# Nanobody design against a Favolaschia claudopus bromodomain-containing protein

The target is a bromodomain-containing protein from Favolaschia claudopus.

Target sequence: MDMGQWLFCSATILKLKKQNFAYPFLRPVDYVMLCLPQYPSIVRNPMDLSTIERKLESSNPEHLDSNPDHPRYLNVDEYIADVRLMVNNCLLFNGPENPVSGMAKRLEEAFDEEIKNIPAPGEVWRWSNCCSGSCSLTL

Starting nanobody (the binder), numbered sequentially rather than by an antibody scheme: QVQLAESGGGLVQPGGSLRLSCSASGGRFEIFYMGWYRQAPGKQRELVASIFLTGKPETNYADSVKGRFTISRDNVEKRVYLEMNNLKPEDTAVYYCNALVGIVSYWGQGTQVTVSS

Here is the predicted structure of the unmutated complex.
């Protein structure tokens, strides 16, 4: 994950966290407090926005965390997979008719719209070249 | 265990107003994501309005009610309100109070709102 991609993915998560439909996904599901003893047997791989944000922090190209106890993203696809996992866990546990599953689908729709603009590796250089078709000549 | 009770429904003429109230008991009301949903006959239940935390007021409205309906909450009395103004026949539905605590939803029994001339 290069710097341009890392910045974009990080900004996307911060943008999603500000939305009302992100409320159920801001923190790990506290199944003890919520009295959901079946949750860990149904949802084998829990995921939430705070965990994704922590993994992104460990993935900063300028301060890469090499500690094997601190999970990080090798590429954009792993980051996207965690967002899909978070949404799918909610659908699996709650079913499609539950209002919280509606919030998960709305979050996924917003995420899908944002990642349409995810930069390719080195796109920061390509972006600066787009202004007139010959921007690279005017550096 | 969270329990919810709606009140304030009834019959009104088009252009009229109603105020729905939802009382909550159990749990920590101040951390609940509160909302109003409605279900018209033969339709799916839909979000009308939602409200989270008074310290960082986060309100959301369905496009069909924006500018006409106002959601509010009272954390001392453990109540959520829906002020409905300029009511239209298409607002006719059973209105449900909802409390979302993490991923768990709690529902009231519903209150009927009928808008007809």
């Amino acid at each position: 994950m290069d710097m341009g991609q890392w910045l974009f993915c990080s900004a996307t998560i911060l943008k999603l966290k500000k939305q009302n439909f992100a409320y159920p996904f801001l923190r790990p599901v506290d199944y003890v407090m919520l009295c959901l003893p079946q949750y860990p047997s149904i949802v084998r791989n829990p995921m939430d926005l705070s965990t994704i944000e922590r993994k992104l922090e460990s993935s900063n190209p300028e301060h890469l965390d090499s500690n094997p106890d601190h999970p990080r993203y090798l590429n954009v696809d792993e980051y996207i997979a965690d967002v899909r996992l978070m949404v799918n866990n909610c659908l699996l546990f709650n079913g499609p008719e539950n209002p919280v599953s509606g919030m998960a689908k709305r979050l996924e729709e917003a995420f899908d719209e944002e990642i349409k603009n995810i930069p390719a590796p080195g796109e920061v250089w390509r972006w600066s070249n787009c202004c007139s078709g010959s921007c690279s000549l005017t550096l | 265990q969270v329990q919810l009770a709606e009140s304030g429904g009834g019959l009104v003429q088009p252009g009229g107003s109603l105020r729905l109230s939802c009382s909550a008991s159990g749990g920590r009301f101040e951390i609940f994501y509160m909302g109003w949903y409605r279900q018209a006959p033969g339709k799916q239940r839909e979000l009308v309005a939602s409200i989270f935390l008074t310290g960082k007021p986060e309100t959301n409205y369905a496009d069909s009610v924006k500018g006409r309906f106002t959601i509010s909450r009272d954390n001392v009395e453990k109540r959520v309100y829906l002020e409905m103004n300029n009511l239209k026949p298409e607002d006719t539905a059973v209105y449900y109070c909802n409390a979302l605590v993490g991923i768990v939803s709690y529902w009231g029994q519903g209150t009927q709102v009928t808008v007809s001339s």

Every structure and binding outcome here is computed, and nothing has been measured.

1. G102Q, in the binder's CDR3, is predicted to bind more tightly than the starting design and becomes the current lead. Gly102 offers only a backbone hydrogen bond to target Tyr23. Glutamine keeps that bond, adds hydrogen bonds to the backbone of target Arg27, Pro28 and Asp30, and rests against target Val29 and Leu34. The gain probably comes from an amide with enough reach to pair with the exposed main chain of this target loop.

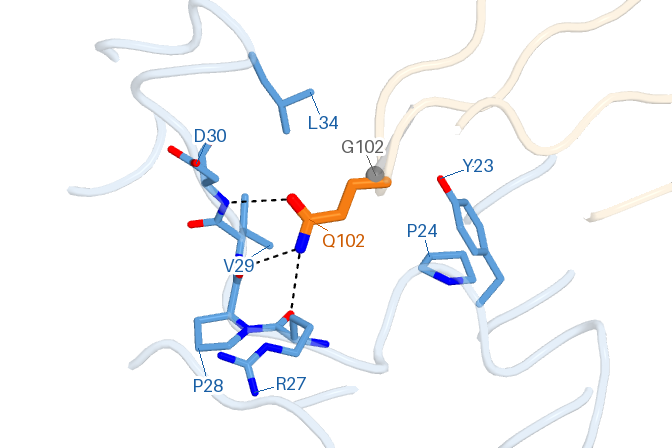
G102Q is shown with target Tyr23, the Arg27 to Asp30 stretch and Leu34, with the old side chain in gray, the new one in orange and target residues in blue. The close-ups each come from a single predicted structure, whose polar contacts are dashed; a bond that most other predictions lack is treated as absent in the text.

2. With L100I, also in CDR3, computed binding goes up, and the change is kept. Leu100 lies against target Tyr23, Val100 and Met103 and makes a backbone hydrogen bond to Tyr23. Isoleucine gives up that bond and Met103 but picks up target Pro99, while binder Ile103 gains a backbone hydrogen bond to target Asn94. Branching close to the backbone may settle CDR3 into a better-fitting shape.

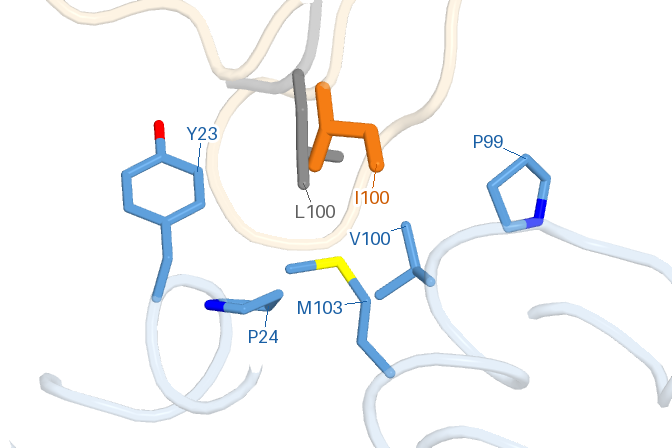
L100I is shown among target Tyr23, Pro24, Pro99, Val100 and Met103.

3. The CDR3 change I103L is strongly disfavored by the calculation and is dropped. Ile103 sits in a hydrophobic cluster of target Pro24, Val29, Leu34, Phe93 and Val100. Leucine retains Val29 and Phe93 and reaches target Tyr39, but loses the others and the backbone bond to target Asn94. Binder Val101 and Gln102 lose some packing too. The two side chains are isomers, so the site appears to select for shape as well as hydrophobicity.

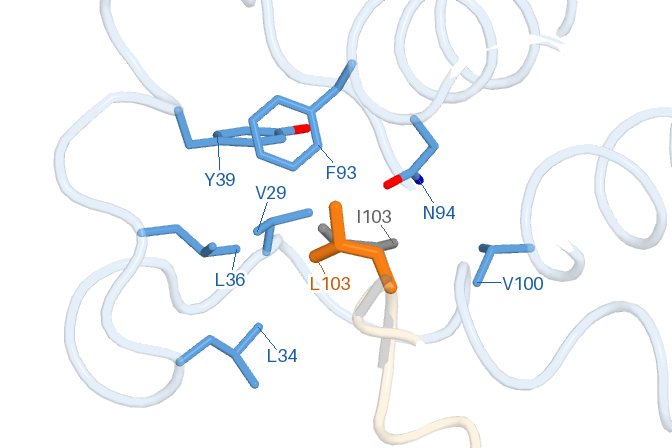
I103L is shown with target Val29, Leu34, Tyr39, Phe93, Asn94 and Val100.

4. Y33N, in CDR1, is predicted to bind much more weakly, so the current lead stands. Tyr33 spans target Asn20, Tyr23 and Met103, whereas asparagine reaches only Tyr23. Binder Ile31, Phe52 and Ile100 all lose their hold on that tyrosine. New contacts from binder Phe52 to target Met103 and binder Thr54 to target Asn20 do not compensate. A small polar group seems a poor substitute for the broad ring.

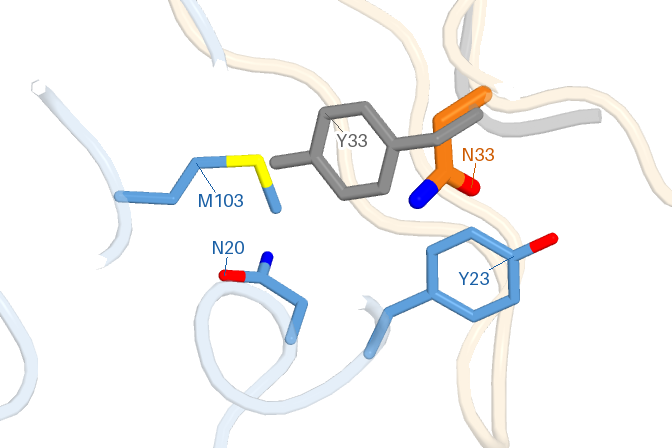
Y33N is shown beside target Asn20, Tyr23 and Met103.

5. Computed binding goes down sharply with S105E in CDR3, and the change is discarded. Ser105 only grazes target Asn98, Pro99 and Val100. Glutamate presses on Pro99, and the binder's framework residue Tyr37 loses its own contact with that proline. The longer, charged side chain may crowd this edge of the interface, with no salt bridge to repay the cost.

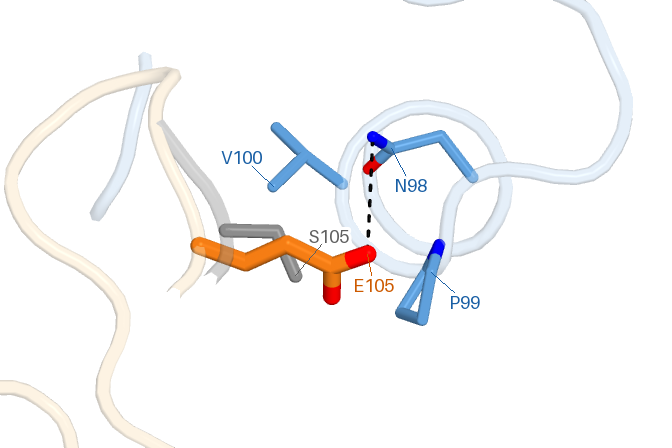
S105E is shown with target Asn98, Pro99 and Val100.

6. S105A leaves computed binding about the same, and the current lead keeps its serine. Alanine turns serine's glancing approach into a packing contact with target Pro99 without displacing binder Tyr37. This suggests that a small side chain fits here and that the hydroxyl contributes little in this design.

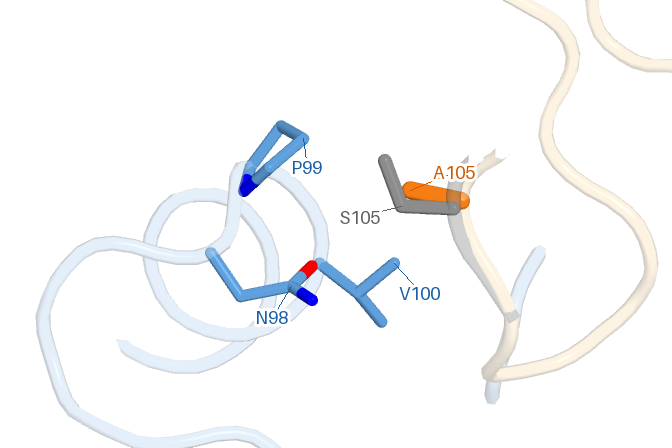
S105A is shown next to target Asn98, Pro99 and Val100.

7. The calculation is essentially indifferent to E58Q in CDR2, which is not adopted. Glutamate and glutamine both just brush target Asn20. With so little contact, the charge at this position seems to matter little in the current lead.

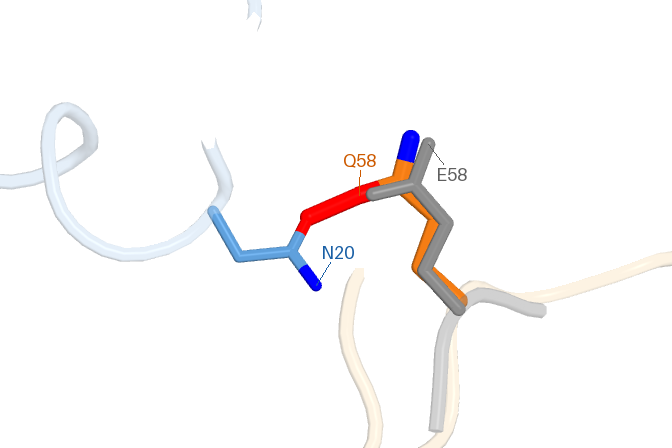
E58Q is shown with target Asn20.

8. S105R is predicted to bind far more weakly and is set aside. Arginine leans on target Asn98 and Pro99, which serine hardly reaches, and binder Tyr37 again loses Pro99. Farther away, binder Ile31 loses its backbone bond to target Tyr23, and binder Tyr33 parts from target Asn20. Since both charges fare badly and alanine is tolerated, bulk is a likelier cause than the sign of the charge.

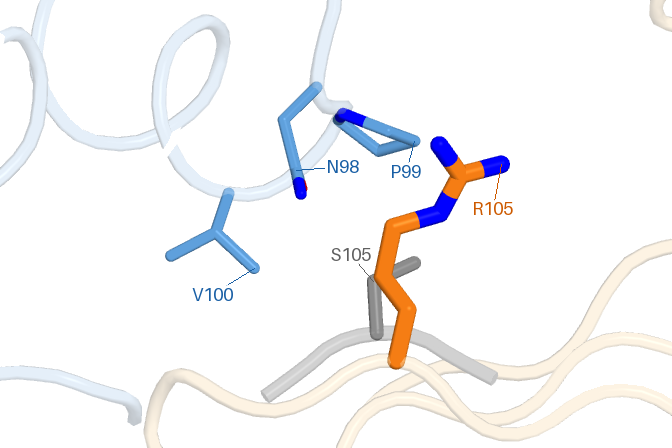
S105R is shown alongside target Asn98, Pro99 and Val100.

9. Y33R is heavily disfavored by the calculation, and tyrosine stays. Arginine preserves the contacts with target Tyr23 and Met103 and loses only target Asn20, which hardly explains so large a drop. Taken with Y33N, the result suggests that a flat, rigid aromatic ring suits this spot better than a polar side chain, whether short or long.

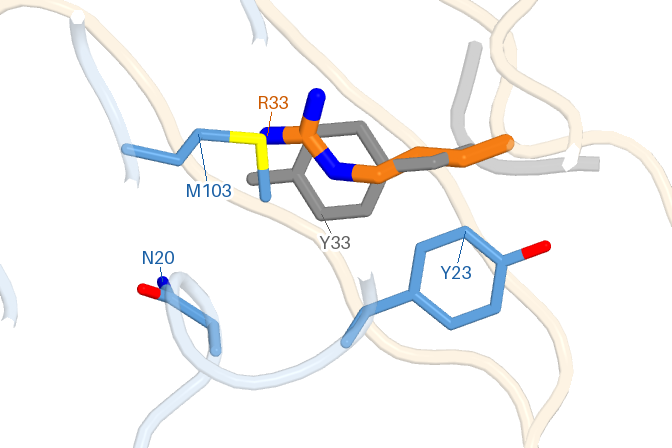
Y33R is shown with target Asn20, Tyr23 and Met103.

10. T54V, in CDR2, is favored by the calculation and joins the current lead. Thr54 has no stable contact, while valine lies against target Tyr23. CDR1 also rearranges: binder Phe32 gains target Tyr23 and Pro24, and binder Phe29 gains target Met33. In exchange, binder Ile31 loses its backbone bond to Tyr23, and binder Tyr33 leaves target Asn20 and Tyr23. Replacing a hydroxyl with a methyl suits an aromatic neighbor, but the benefit may lie in the rearrangement that follows the loss of threonine.

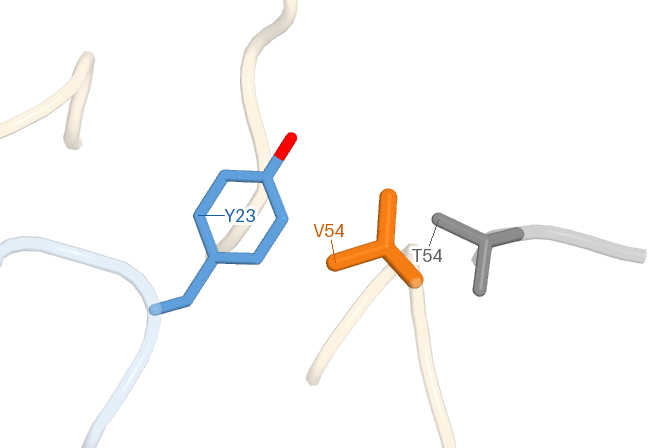
T54V is shown beside target Tyr23.

11. With F32W in CDR1, computed binding goes down, and the change is not kept. Phe32 fits against target Tyr23, Pro24 and Met103, whereas tryptophan only skims Tyr23. Binder Ile31, Tyr33 and Phe52 take up contacts with that tyrosine, but binder Val54 loses it, and binder Phe29 and Phe52 lose target Met33 and Met103 respectively. The larger indole probably cannot occupy the phenyl ring's place, partly undoing the previous rearrangement.

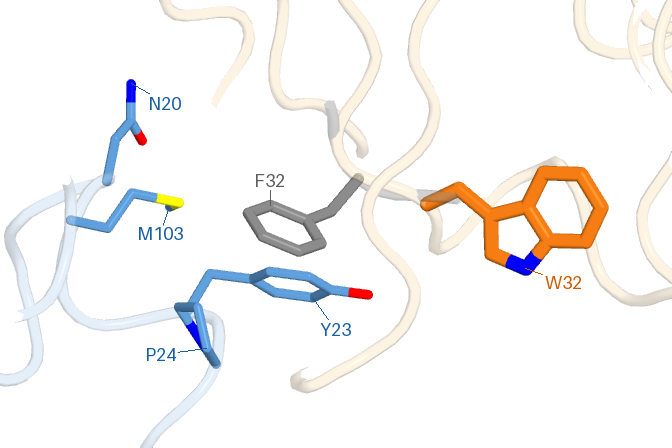
F32W is shown among target Asn20, Tyr23, Pro24 and Met103.

12. V101I, in CDR3, is predicted to bind about as tightly as the current lead, which stays unchanged. Valine rests on target Leu34, and isoleucine, although larger, makes only faint contact with it. The extra carbon apparently finds nothing useful to fill.

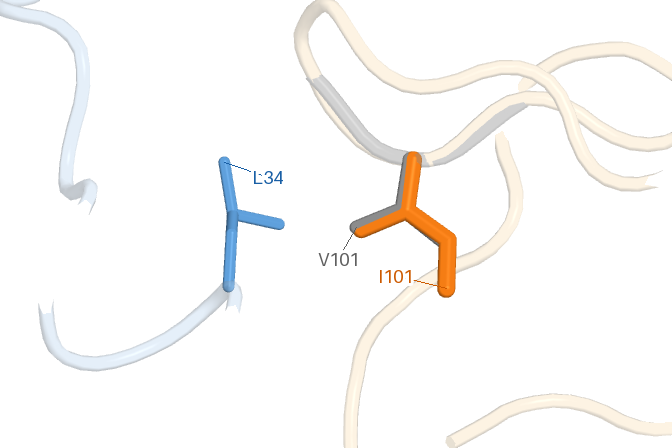
V101I is shown with target Leu34.

13. Q102I is predicted to bind more weakly, so glutamine remains. Isoleucine keeps target Leu34 and makes a backbone bond to target Tyr23, but loses target Pro24 and Val29 and the hydrogen bonds to the backbone of target Arg27, Pro28 and Asp30. CDR1 returns to its earlier contacts through binder Ile31 and Tyr33, at the expense of Phe29 and Phe32. Like glycine, isoleucine has no amide, which supports the idea that this loop rewards side-chain hydrogen bonding.

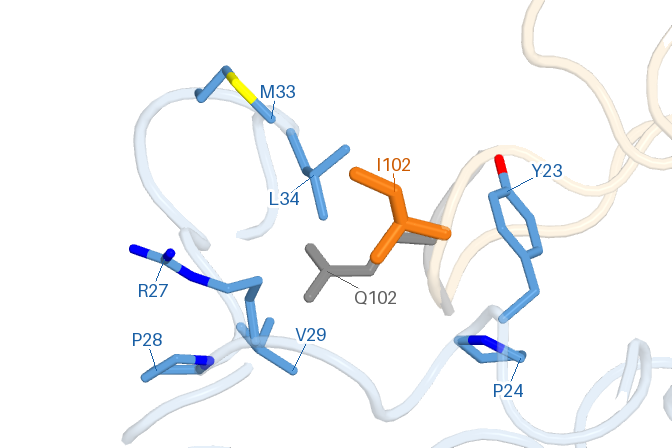
Q102I is shown with target Tyr23, Pro24, Arg27, Pro28, Val29 and Leu34.

14. I103L, now tried with T54V in place, is again disfavored by the calculation and dropped, though the penalty is smaller. Leucine holds on to target Val29 alone, losing target Pro24, Phe93 and Val100 and the backbone bond to target Asn94. A loss in both backgrounds strengthens the inference that this cluster matches the branching of isoleucine.

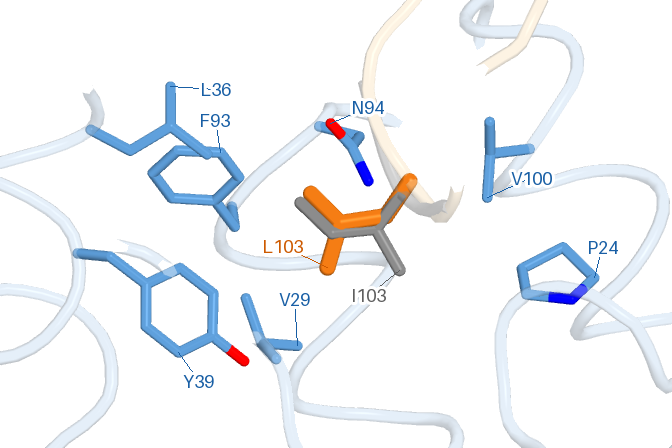
I103L is shown among target Pro24, Val29, Phe93, Asn94 and Val100.

15. Computed binding goes down with S105N, and serine is retained. In the current lead, Ser105 forms a hydrogen bond with target Asn98. Asparagine keeps this bond and adds contact with target Pro99, but the binder's framework Trp107 loses that proline, and binder Ile103 trades target Pro24 for Tyr39. As with glutamate and arginine, a larger residue appears to compete with the framework for Pro99.

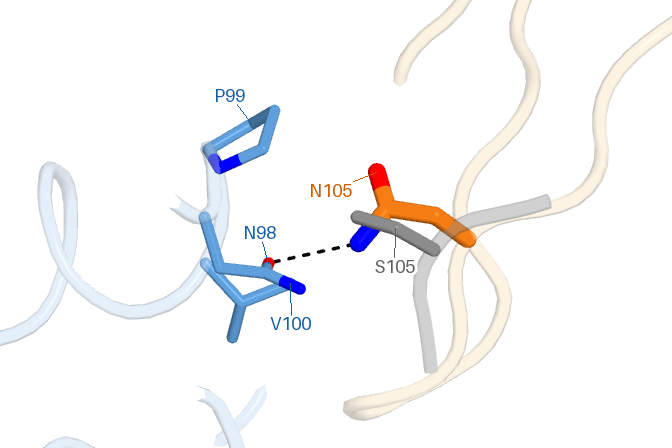
S105N is shown beside target Asn98, Pro99 and Val100.

16. F29G, in CDR1, is predicted to bind more tightly and is carried forward. Phe29 lies on target Met33, which glycine scarcely reaches. Binder Val101 now contacts that methionine, and binder Ile103 gains target Leu34 while losing Pro24. Removing the ring may give CDR3 better access, or glycine may relax the CDR1 backbone. The contacts alone do not settle the cause.

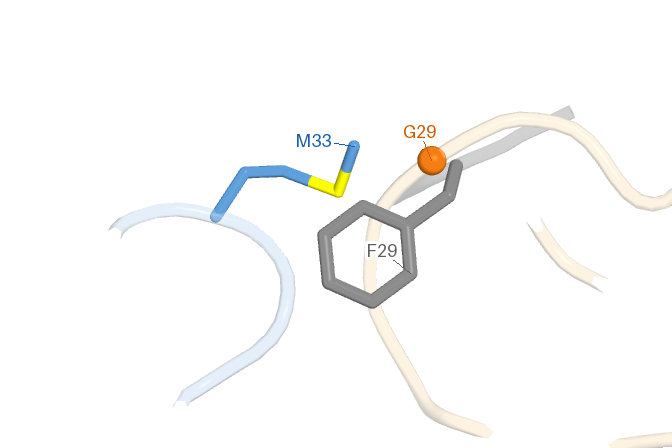
F29G is shown with target Met33.

17. V54G makes no appreciable difference to computed binding, and the current lead keeps valine. Glycine gives up target Tyr23 and only brushes target Asn20. Binder Phe52 loses target Phe21 and binder Val101 loses target Met33, while binder Ile103 regains target Pro24. Valine's own packing therefore looks dispensable here, and the earlier gain from T54V may owe more to removing threonine.

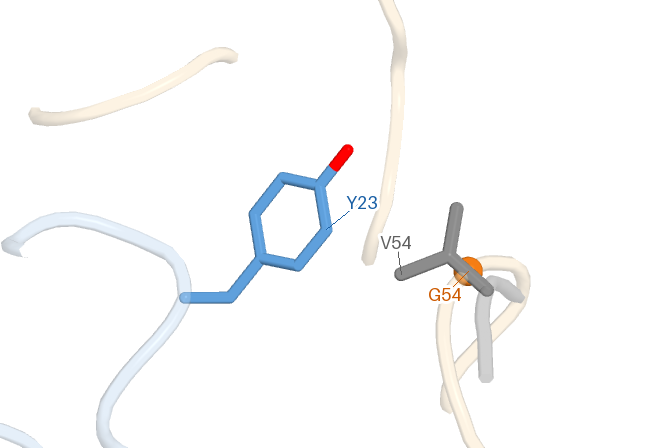
V54G is shown next to target Tyr23.

18. N98V, at the base of the binder's CDR3, is neither favored nor disfavored to any clear degree by the calculation and is not adopted. Binder Asn98 has a marginal contact with target Pro99, and valine makes no lasting contact at all. The position seems too peripheral for this swap to matter.

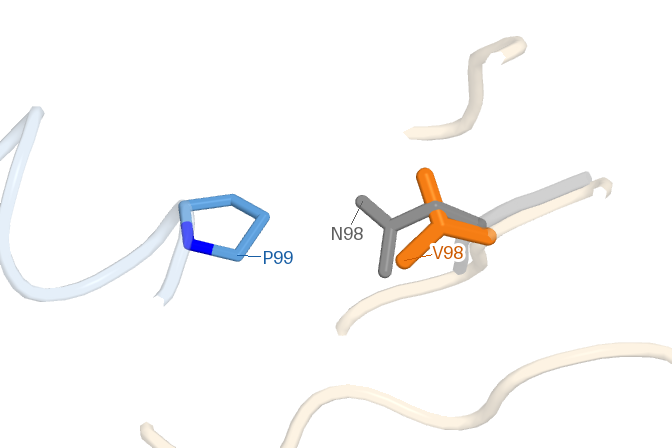
The binder change N98V is shown with target Pro99.

The best design overall is F29G/T54V/L100I/G102Q. It is predicted to bind far more tightly than the starting nanobody, and its interface is modelled with confidence.

Final sequence: QVQLAESGGGLVQPGGSLRLSCSASGGRGEIFYMGWYRQAPGKQRELVASIFLVGKPETNYADSVKGRFTISRDNVEKRVYLEMNNLKPEDTAVYYCNAIVQIVSYWGQGTQVTVSS

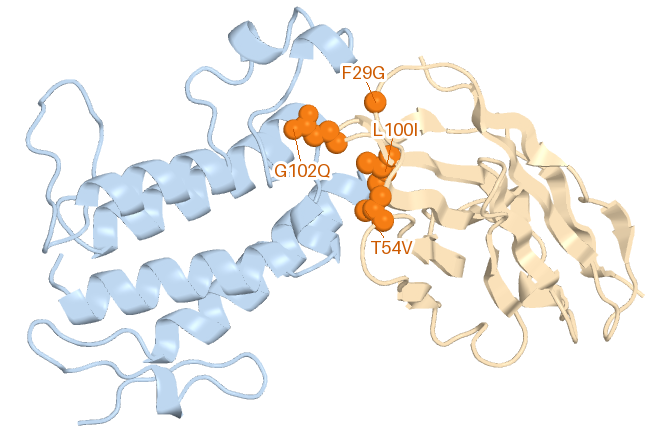
The whole final complex is shown with the target in pale blue, the binder in pale orange and the side chains that differ from the start as orange spheres.

Against this target, the predictions favor a CDR3 that combines closely fitted hydrophobic residues with a polar anchor. Binder position 102 does best with glutamine, which bonds to the backbone of target Arg27, Pro28 and Asp30. Position 103 favors isoleucine, set against target Val29, Leu34, Phe93 and Val100 with a backbone bond to Asn94. Isoleucine is also preferred to leucine at position 100, beside target Pro99 and Val100. Binder Val101 and Val104 cover the neighboring patch of target Met33, Leu34 and Leu36.

Around target Tyr23, Pro24 and Met103, the predictions favor aromatic rings, with phenylalanine at binder position 32 and tyrosine at 33, although Tyr33 is varied only before CDR1 rearranges. Binder Phe52, which is never varied, adds packing against target Asn20, Phe21 and Met103. Valine is preferred to threonine at binder position 54, where glycine does about as well as valine, and glycine is preferred to phenylalanine at 29. Position 105 is best kept small, as serine or alanine, which seems to leave target Pro99 available to binder Tyr37 and Trp107. Binder Glu58 forms a salt bridge with target Arg106 in the final model, but its value there is untested, since the neutral E58Q trial uses an earlier lead.

The calculations argue against leucine at binder position 103, glycine or isoleucine at 102, tryptophan at 32, asparagine or arginine at 33, and larger polar or charged residues at 105. A new contact is not enough to raise computed binding, particularly when it costs a neighboring binder residue its own.